Side-chain swaps in a minibinder against a GST C-terminal domain

The target was a GST C-terminal domain-containing protein from Pseudomonadota. Its site posed a mixed chemical problem: greasy helix surfaces lay beside arginines, amides and exposed loop backbone, so a binder had to cover hydrocarbon without leaving polar groups unpartnered. All structures and binding effects here were calculated, and only experiments could confirm them.

Target sequence: MVLNGLQLTITDFVAEVHDTHHPIAVELYYEDQKKTAKLRAGHFLEHRVPKYMGYFERVLARNPKSDSHIFGKSLTYVDLSLFQVVEGLHYAFPRAMKNFAEHYPGLSALRELVRSRPNIARYLASSRRIPFNESGIFRHYPELDRPAP

Starting binder, 89 residues: MTNKELFDELIKLSDEAAEEHPENESVIEAIKNLLIGLGPDSINFIFDFNEELYLLIADAKDNGKDGLEEFADKAAELMKEKEKEDENQ

Backbone model:
């Protein structure tokens, strides 16, 4: 139950990421809603990212069984989803995420832990990994980015 | 095929994999939960699902749970065929 609740919170955050480039409607092209997307992305980076990343940072810090996992003693699907979210944020908003490790050391440690797993590392270096692009949820539109806090 | 049809096929493959490898039921359940959470519409779900799928399988293997590679190969094949169809349209 706790794991599913954390995963649903991640799903809510991912929906907000999509809203940064499609704030009006998913059926419209980004170019048709760019002005509103810039405003939405600014609010997202200033208020929503710190809320969610701060929340997960606190959950990590309060796990009594591990310093490096969101729940229990070992990696779960929620840790892997958090890894993907952090990777995606760095692709989409590289300026805004420049100081991420200073603000979120627990999430940064989780990111490195996931990367270091032998078969995960092999996958990440493989041709099976589809590069980030401008068709998915995490898209790099430089005009939506902001200077690092 | 549509993203909904791909979604349905991936769910079907997940159920078949759980039946064939009951020891992997918890990993398969996590995969199905990811599919449901991502959804097939309005999102490039192929990219997001591909990443989460292989992260889960790699983690399962690191924890000594094998037997998911055939499932992964079938899923990758379906996703590649869908991508080819989309490129030709």
């Amino acid at each position: 139950m706790v794991l599913n609740g954390l995963q649903l919170t991640i799903t809510d955050f991912v929906a907000e990421v999509h809203d940064t480039h499609h704030p009006i409607a998913v059926e419209l092209y980004y170019e048709d809603q760019k002005k509103t997307a810039k405003l939405r992305a600014g609010h997202f980076l200033e208020h929503r990212v710190p809320k969610y990343m701060g929340y997960f940072e606190r959950v990590l810090a309060r796990n009594p069984k591990s310093d490096s996992h969101i729940f229990g003693k070992s990696l779960t699907y929620v840790d892997l989803s958090l890894f993907q979210v952090v990777e995606g944020l760095h692709y989409a908003f590289p300026r805004a995420m420049k100081n991420f490790a200073e603000h979120y050391p627990g999430l940064s440690a989780l990111r490195e832990l996931v990367r270091s797993r032998p078969n995960i590392a092999r996958y990440l270096a493989s041709s099976r990994r589809i590069p980030f692009n401008e068709s998915g949820i995490f898209r790099h539109y430089p005009e939506l980015d902001r200077p690092a806090p | 095929m549509t993203n909904k049809e791909l979604f349905d096929e991936l769910i079907k493959l997940s159920d078949e994999a759980a039946e064939e490898h009951p020891e992997n039921e918890s990993v398969i359940e996590a995969i199905k939960n990811l599919l449901i959470g991502l959804g097939p519409d309005s999102i490039n779900f192929i990219f997001d699902f591909n990443e989460e799928l292989y992260l889960l399988i790699a983690d399962a293997k690191d924890n000594g749970k094998d037997g998911l590679e055939e499932f992964a190969d079938k899923a990758a094949e379906l996703m590649k065929e869908k991508e080819k169809e989309d490129e030709n349209q």

The binder's third helix made most of the starting contacts. Every swap below was in the binder.

Mutant 1. Lys61Val and Asp62Glu changed neighbors in helix 3. Lys61 had rested against target Asn119, while Asp62 had formed a salt bridge with target Arg117 and hydrogen bonds to the side chain and backbone of Asn119. The pair was predicted to impair binding relative to the start. No reliable bound arrangement emerged, and this mutant alone could not separate the swaps.

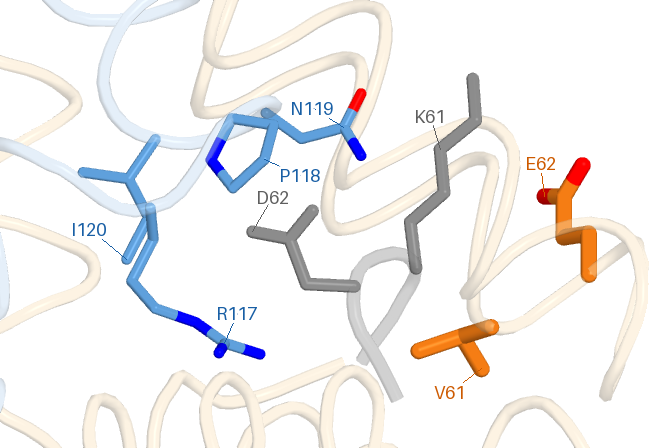
Lys61Val and Asp62Glu overlaid on the earlier pose near target Arg117 and Asn119, with old side chains gray, new ones orange and target residues blue. Only one of the repeated predictions is pictured each time, with dashes for its possible hydrogen bonds; the description keeps to bonds found in a majority of the models.

Mutant 2. Asp62Glu was tried alone, lengthening the acid held between target Arg117 and Asn119. Computed binding went down, and the binder could not be placed with confidence. Since the charge was unchanged, the extra methylene probably carried the carboxylate beyond the spot where it could meet both arginine and backbone.

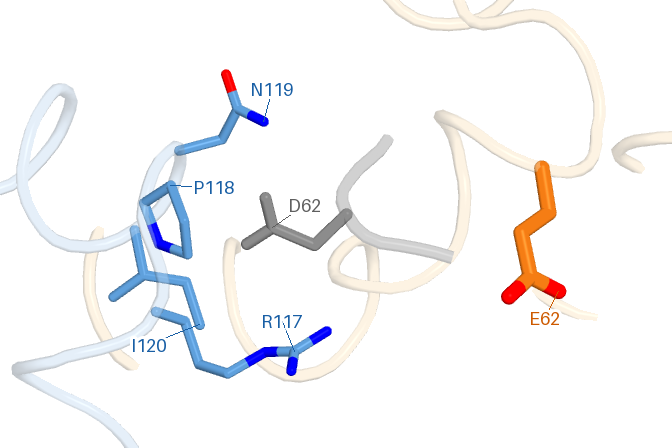
Asp62Glu overlaid on the earlier pose, with target Arg117, Pro118, Asn119 and Ile120.

Mutant 3. Lys61Leu replaced the lysine lying against target Asn119. It was predicted to be damaging, and the docking was again uncertain. A branched hydrocarbon may suit this polar spot less than a flexible, charged chain does, though the original contact explained little.

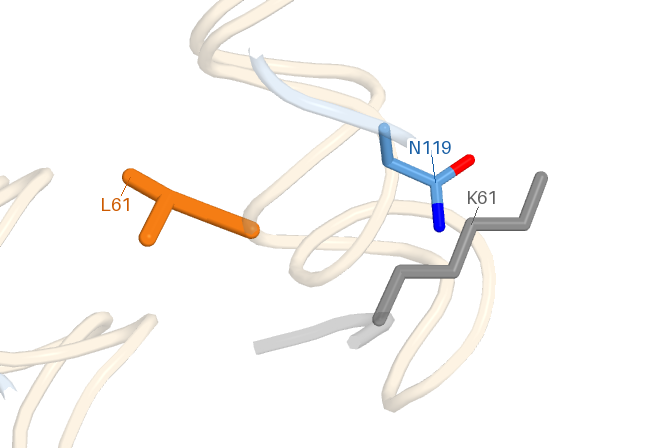
Lys61Leu overlaid on the earlier pose beside target Asn119.

Mutant 4. Phe47Leu removed a helix 3 ring that had touched target Ile130 and Phe132. The swap was predicted to be tolerated, with about the same binding, and was not kept. Leu47 held Ile130 but lost Phe132. Elsewhere, binder Asn33 reached target Tyr77, and the backbone of binder Gly37 hydrogen-bonded to target Thr11. The ring appeared dispensable, although these gains may have offset its loss.

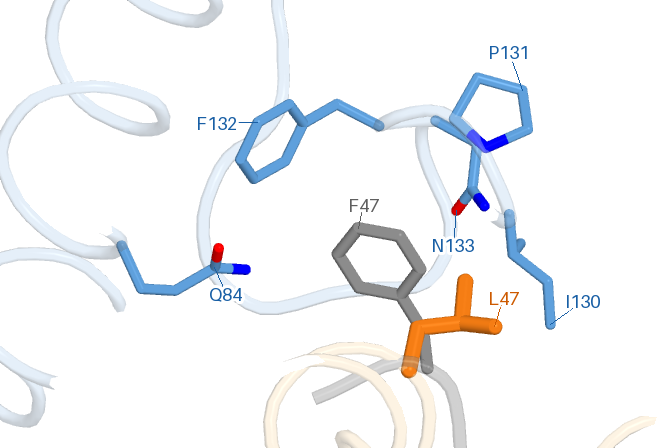
Phe47Leu near target Ile130, Phe132 and Asn133.

Mutant 5. Leu55Phe was paired with Asp73Glu. Leu55 had nestled among target Leu80, Phe83, Ile120 and Tyr123, and Asp73, in helix 4, had formed a salt bridge with target Arg128. Computed binding fell, leaving no trustworthy complex. The ring may have crowded the hydrophobic patch, or the longer acid may have misaligned the bridge.

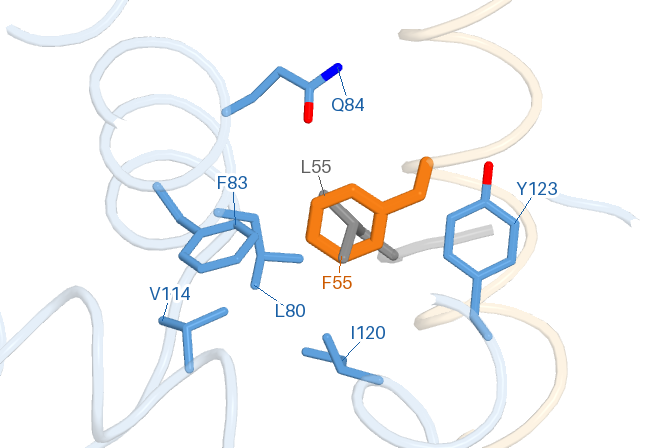
Leu55Phe among target Leu80, Phe83, Ile120 and Tyr123.

Mutant 6. Asp59Asn neutralized a helix 3 residue resting on target Leu80. This was predicted to improve binding, and the mutant became the best design so far. Asn59 kept Leu80 and hydrogen-bonded to the backbone of target Leu75. Binder Ile43, Asn44 and Asp62 gained contacts with target His18, Gly136 and the Ile120 backbone, respectively, while binder Tyr54 lost its hydrogen bond to target Arg128. An amide is probably cheaper than a charge to bury beside leucine, and it can also donate a hydrogen bond.

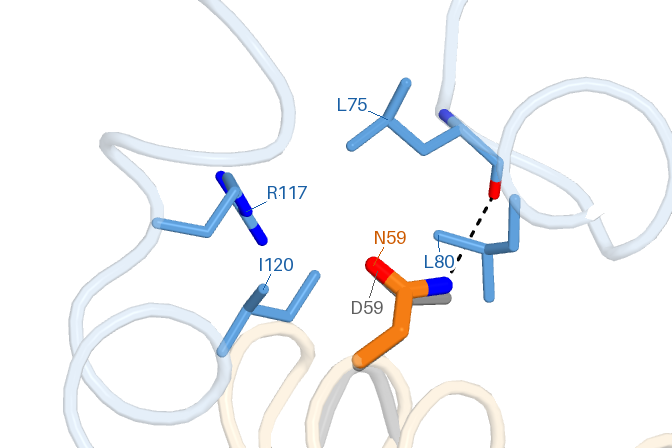
Asp59Asn with target Leu75, Leu80, Arg117 and Ile120.

Mutant 7. Ile43Gln and Glu51Leu were made on the Asn59 design. Ile43, in a loop, had touched target His18 and Val26. Glu51, in helix 3, had lain against target Gln84, hydrogen-bonded to Tyr123 and formed a salt bridge with Arg129. The combination was predicted to be damaging. Gln43 only grazed its partners, Leu51 retained just Gln84, and binder Asn50 lost its bond to the target Arg128 backbone. Removing the acid's polar links was a plausible cause, but the loop swap could have contributed.

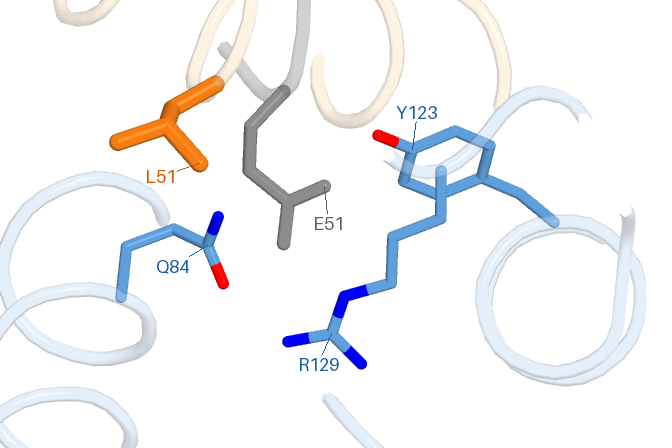
Glu51Leu facing target Gln84, Tyr123 and Arg129.

Mutant 8. Asn50Leu replaced a helix 3 amide that had touched target Ile130 and hydrogen-bonded to the backbone of Arg128. Computed binding dropped sharply, and no dependable pose was found. Leucine has a similar size but no polar group, so it may have left the target's loop backbone covered and unsatisfied.

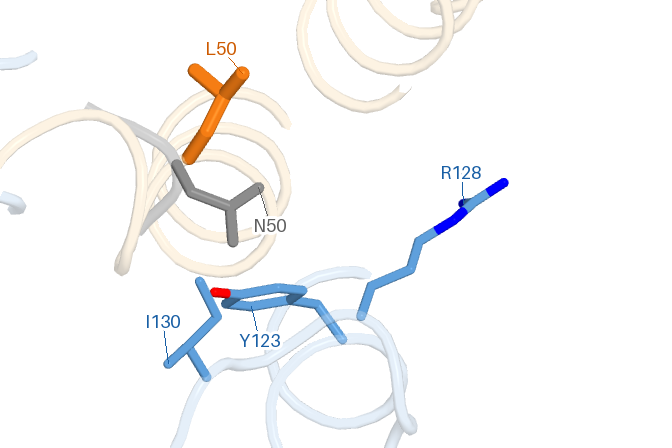
Asn50Leu overlaid on the earlier pose near target Tyr123, Arg128 and Ile130.

Mutant 9. Ala58Thr enlarged a helix 3 methyl that had sat against target Asn119 and Ile120. It was predicted to impair binding severely, with the binder's placement unresolved. The helices probably approached too closely here for a larger side chain, and threonine is also a poorer helix former.

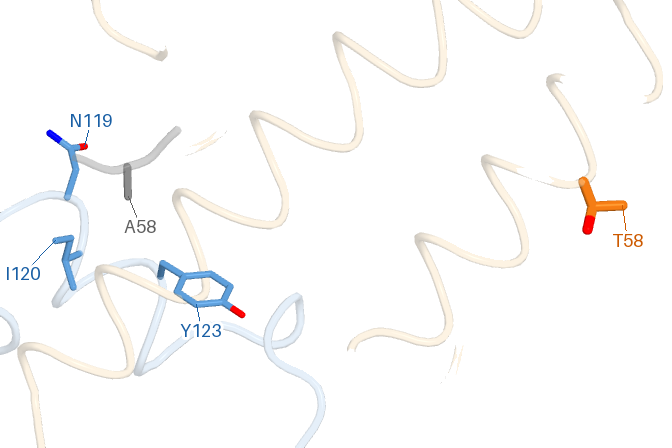
Ala58Thr overlaid on the earlier pose against target Asn119, Ile120 and Tyr123.

Mutant 10. Leu55Arg put a charge where leucine had contacted target Leu80, Phe83 and Tyr123. The swap was predicted to be highly damaging, and gave no credible complex. A long, strongly hydrated side chain was presumably a poor match for this hydrophobic patch in both size and polarity.

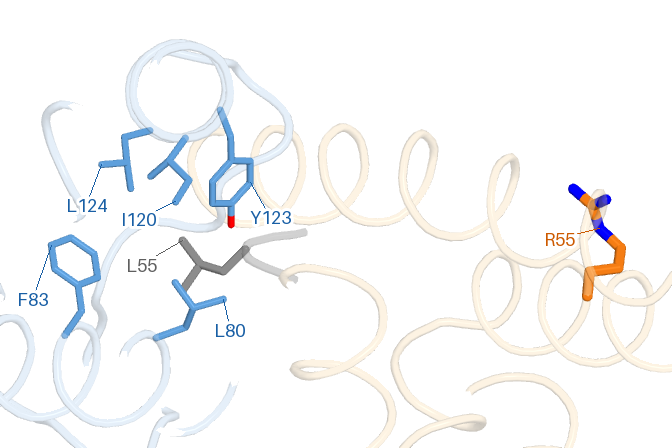
Leu55Arg overlaid on the earlier pose among target Leu80, Phe83 and Tyr123.

Mutant 11. Glu52Ser shortened a helix 3 residue hydrogen-bonded to target Ser81, while Leu55Trp enlarged the leucine beside target Leu80, Phe83 and Tyr123. Computed binding went far down, and the docking could not be trusted. Serine may have fallen short of its partner, and tryptophan may have overfilled the patch. Neither was tested alone.

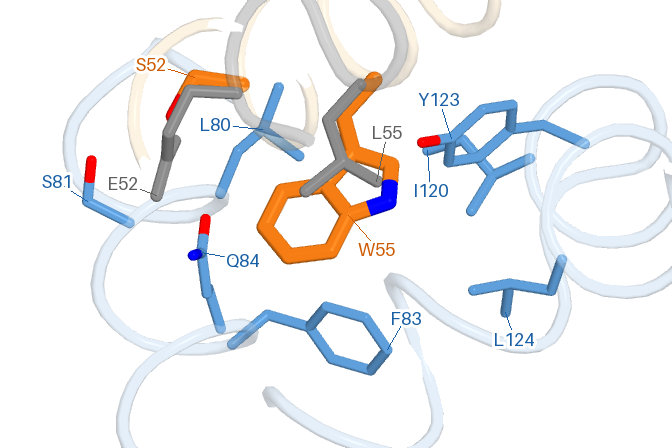
Glu52Ser and Leu55Trp near target Leu80, Ser81, Phe83 and Tyr123.

Mutant 12. Leu56Val and Ala58Val both altered helix 3. Leu56 had covered target Tyr77 and Leu80, and Ala58 had met target Asn119 and Ile120. A large impairment of binding was predicted, with no well-defined bound position. Val58 resembled the threonine of mutant 9 in shape and may likewise have crowded the target, though shortening Leu56 could also have mattered.

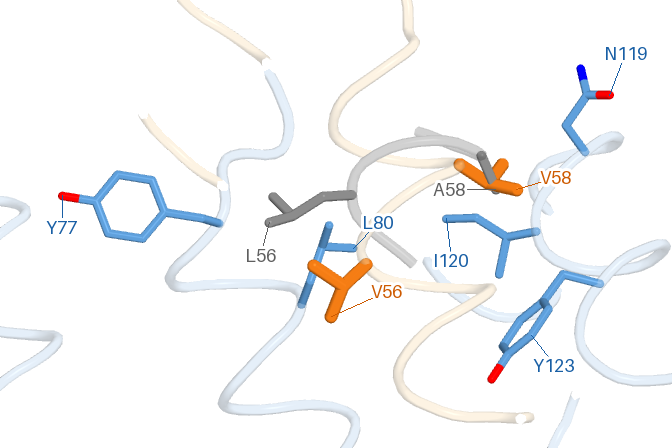
Leu56Val and Ala58Val overlaid on the earlier pose near target Tyr77, Leu80, Asn119 and Ile120.

Mutant 13. Phe47Gln and Asp48His changed the beginning of helix 3, where Phe47 had touched target Ile130 and Phe132 and Asp48 had only brushed target Ile137. Together they were predicted to be strongly advantageous, and both were carried forward. Gln47 kept Ile130 and hydrogen-bonded to target Asn133 and Ser135, while His48 settled against target Val14 and Gln84. Binder Leu34 gained target Gln7 and Tyr77, and binder Glu51 bonded to the target Ile130 backbone, although Asn50 lost its backbone partner. The amide seemed to suit the polar loop and the imidazole to fill underused space, but their shares of the gain were unknown.

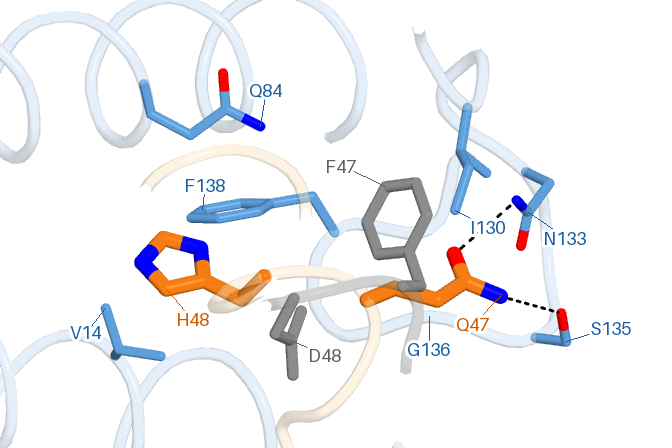
Phe47Gln and Asp48His with target Val14, Gln84, Ile130, Asn133 and Ser135.

Mutant 14. Glu52Leu and Asp62Tyr replaced two acids. Glu52 had hydrogen-bonded to target Ser81, and Asp62 had bound target Arg117, Asn119 and the Ile120 backbone. Computed binding fell steeply from the best design so far. Leu52 touched Ser81 and Gln84, and Tyr62 touched Pro118 and Asn119, but the acids' polar bonds were gone, as were those from binder Gln47 to target Asn133 and Ser135. Nonpolar contact apparently could not replace them, whichever swap cost more.

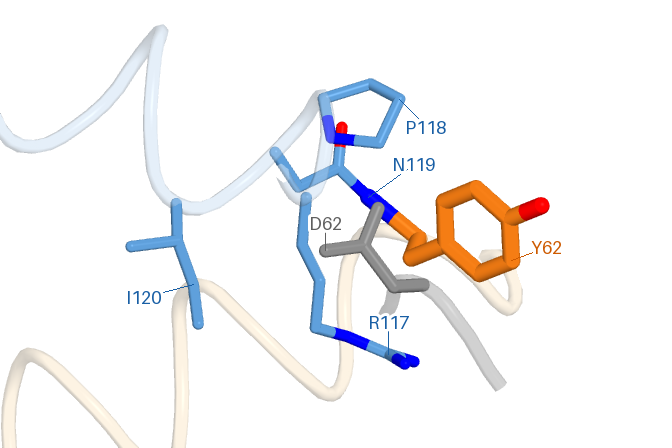
Asp62Tyr beside target Arg117, Pro118, Asn119 and Ile120.

Mutant 15. Gly37Leu added a side chain in helix 2, where glycine had scarcely met target Leu8 and Thr11. Phe45Tyr added a hydroxyl to a loop ring lying against target Val14, Ala15 and Ile137. The pair was predicted to improve binding and gave a new best design so far. Leu37 contacted target Gln7 and Leu8, and Tyr45 hydrogen-bonded to target His18 while touching Gly136 and Ile137. Binder Gln47 traded its bonds to target Asn133 and Ser135 for one to Gln84, and binder Ile46 reached target Ile130. Added hydrophobic cover, the new hydroxyl bond or both could have been responsible.

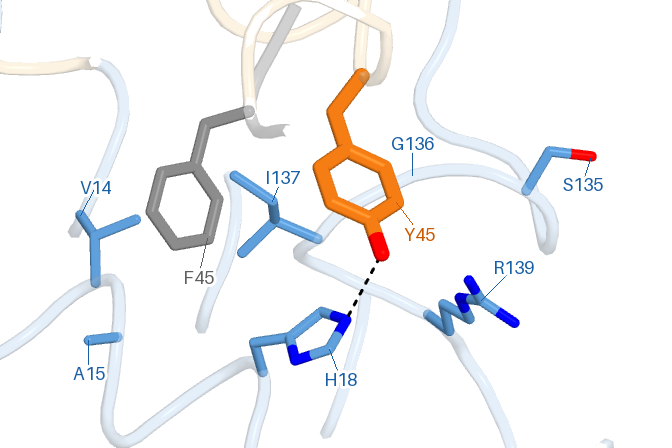
Phe45Tyr near target Val14, Ala15, His18, Gly136 and Ile137.

Mutant 16. Ser14Ile changed a helix 1 residue with no persistent target contact, and Ala58Met extended the methyl facing target Asn119 and Ile120. The result was predicted to be very damaging. Ile14 likewise made no lasting contact. Met58 additionally reached target Tyr123, but binder Leu34 lost target Gln7 and Tyr77, and Leu37 lost Gln7. Methionine may have levered the binder away, though an effect of Ile14 on the fold remained possible.

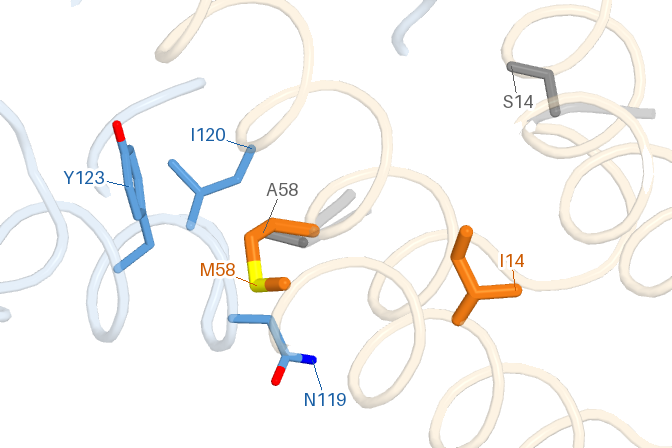
Ser14Ile and Ala58Met, with target Asn119, Ile120 and Tyr123.

Mutant 17. Glu51Ser accompanied Ala58Met. Glu51 had engaged target Gln84, Tyr123 and Arg129, and Ala58 had touched target Asn119 and Ile120. Computed binding went down by a wide margin. Ser51 hydrogen-bonded to Gln84 but lost Tyr123 and Arg129. Met58 again reached Tyr123, while binder Leu34, Tyr45 and Ile46 shed contacts. Both the missing salt bridge and crowding at position 58 were plausible causes.

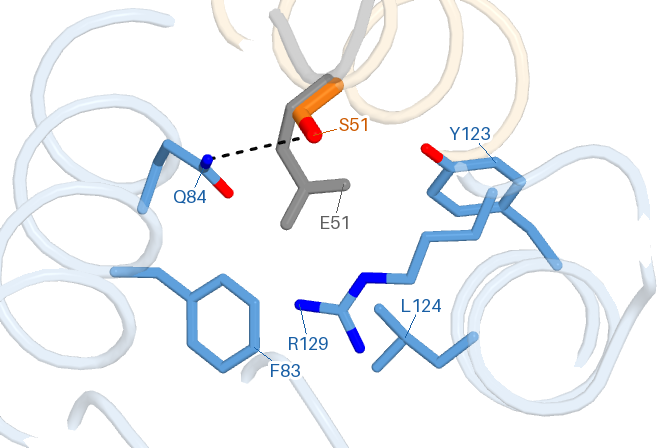
Glu51Ser with target Gln84, Tyr123 and Arg129.

Mutant 18. Asn44Ser altered a loop residue without a stable target contact, and Leu56Ala trimmed the leucine covering target Tyr77 and Leu80. The swaps were predicted to impair binding. Ser44 just skimmed target His18 and Ile137, Ala56 hardly reached Leu80, and binder Tyr45 lost its hydrogen bond to His18. Lost hydrophobic cover or a disturbed loop could each explain the decline.

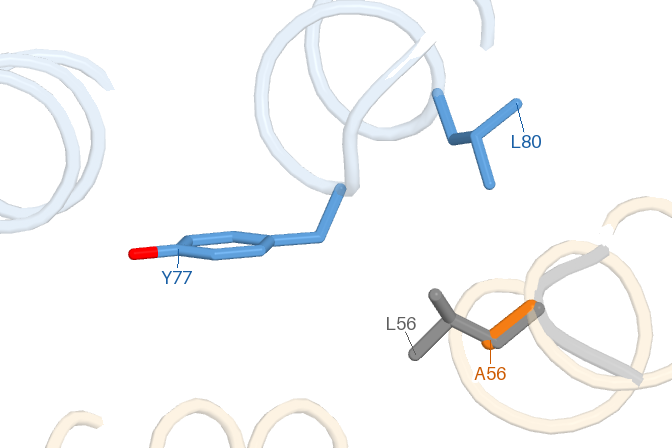
Leu56Ala opposite target Tyr77 and Leu80.

The best design overall was mutant 15, carrying Gly37Leu, Phe45Tyr, Phe47Gln, Asp48His and Asp59Asn. Its interface was modelled with confidence, and its predicted binding was far better than that of the start.

Final sequence: MTNKELFDELIKLSDEAAEEHPENESVIEAIKNLLILLGPDSINYIQHFNEELYLLIANAKDNGKDGLEEFADKAAELMKEKEKEDENQ

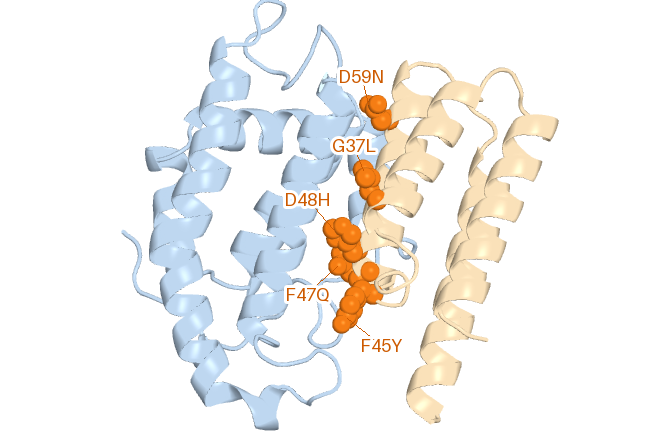
The final complex, with the target pale blue, the binder pale orange and side chains that differ from the start as orange spheres.

The predictions favored a binder helix with a close-fitting hydrophobic center: Leu55 against target Leu80, Phe83 and Tyr123, Leu56 over target Tyr77 and Leu80, and a small Ala58 against target Asn119 and Ile120. Around it they favored polar residues of matching reach: binder Asp62 for target Arg117 and Asn119, Glu51 for Tyr123 and Arg129, Glu52 for Ser81, Asn50 beside the Arg128 backbone, and neutral Asn59 beside Leu80. Binder Gln47 and His48 near target Gln84, Leu37 at target Leu8 and Tyr45 at target His18 extended the interface, though they were favored only as pairs.

Single swaps argued against leucine at binder positions 50 and 61, arginine at 55, threonine at 58 and a longer acid at 62. Combined swaps suggested, less firmly, avoiding aromatics at 55, other enlargements at 58, shorter chains at 56 and loss of the acids at 51, 52 and 62.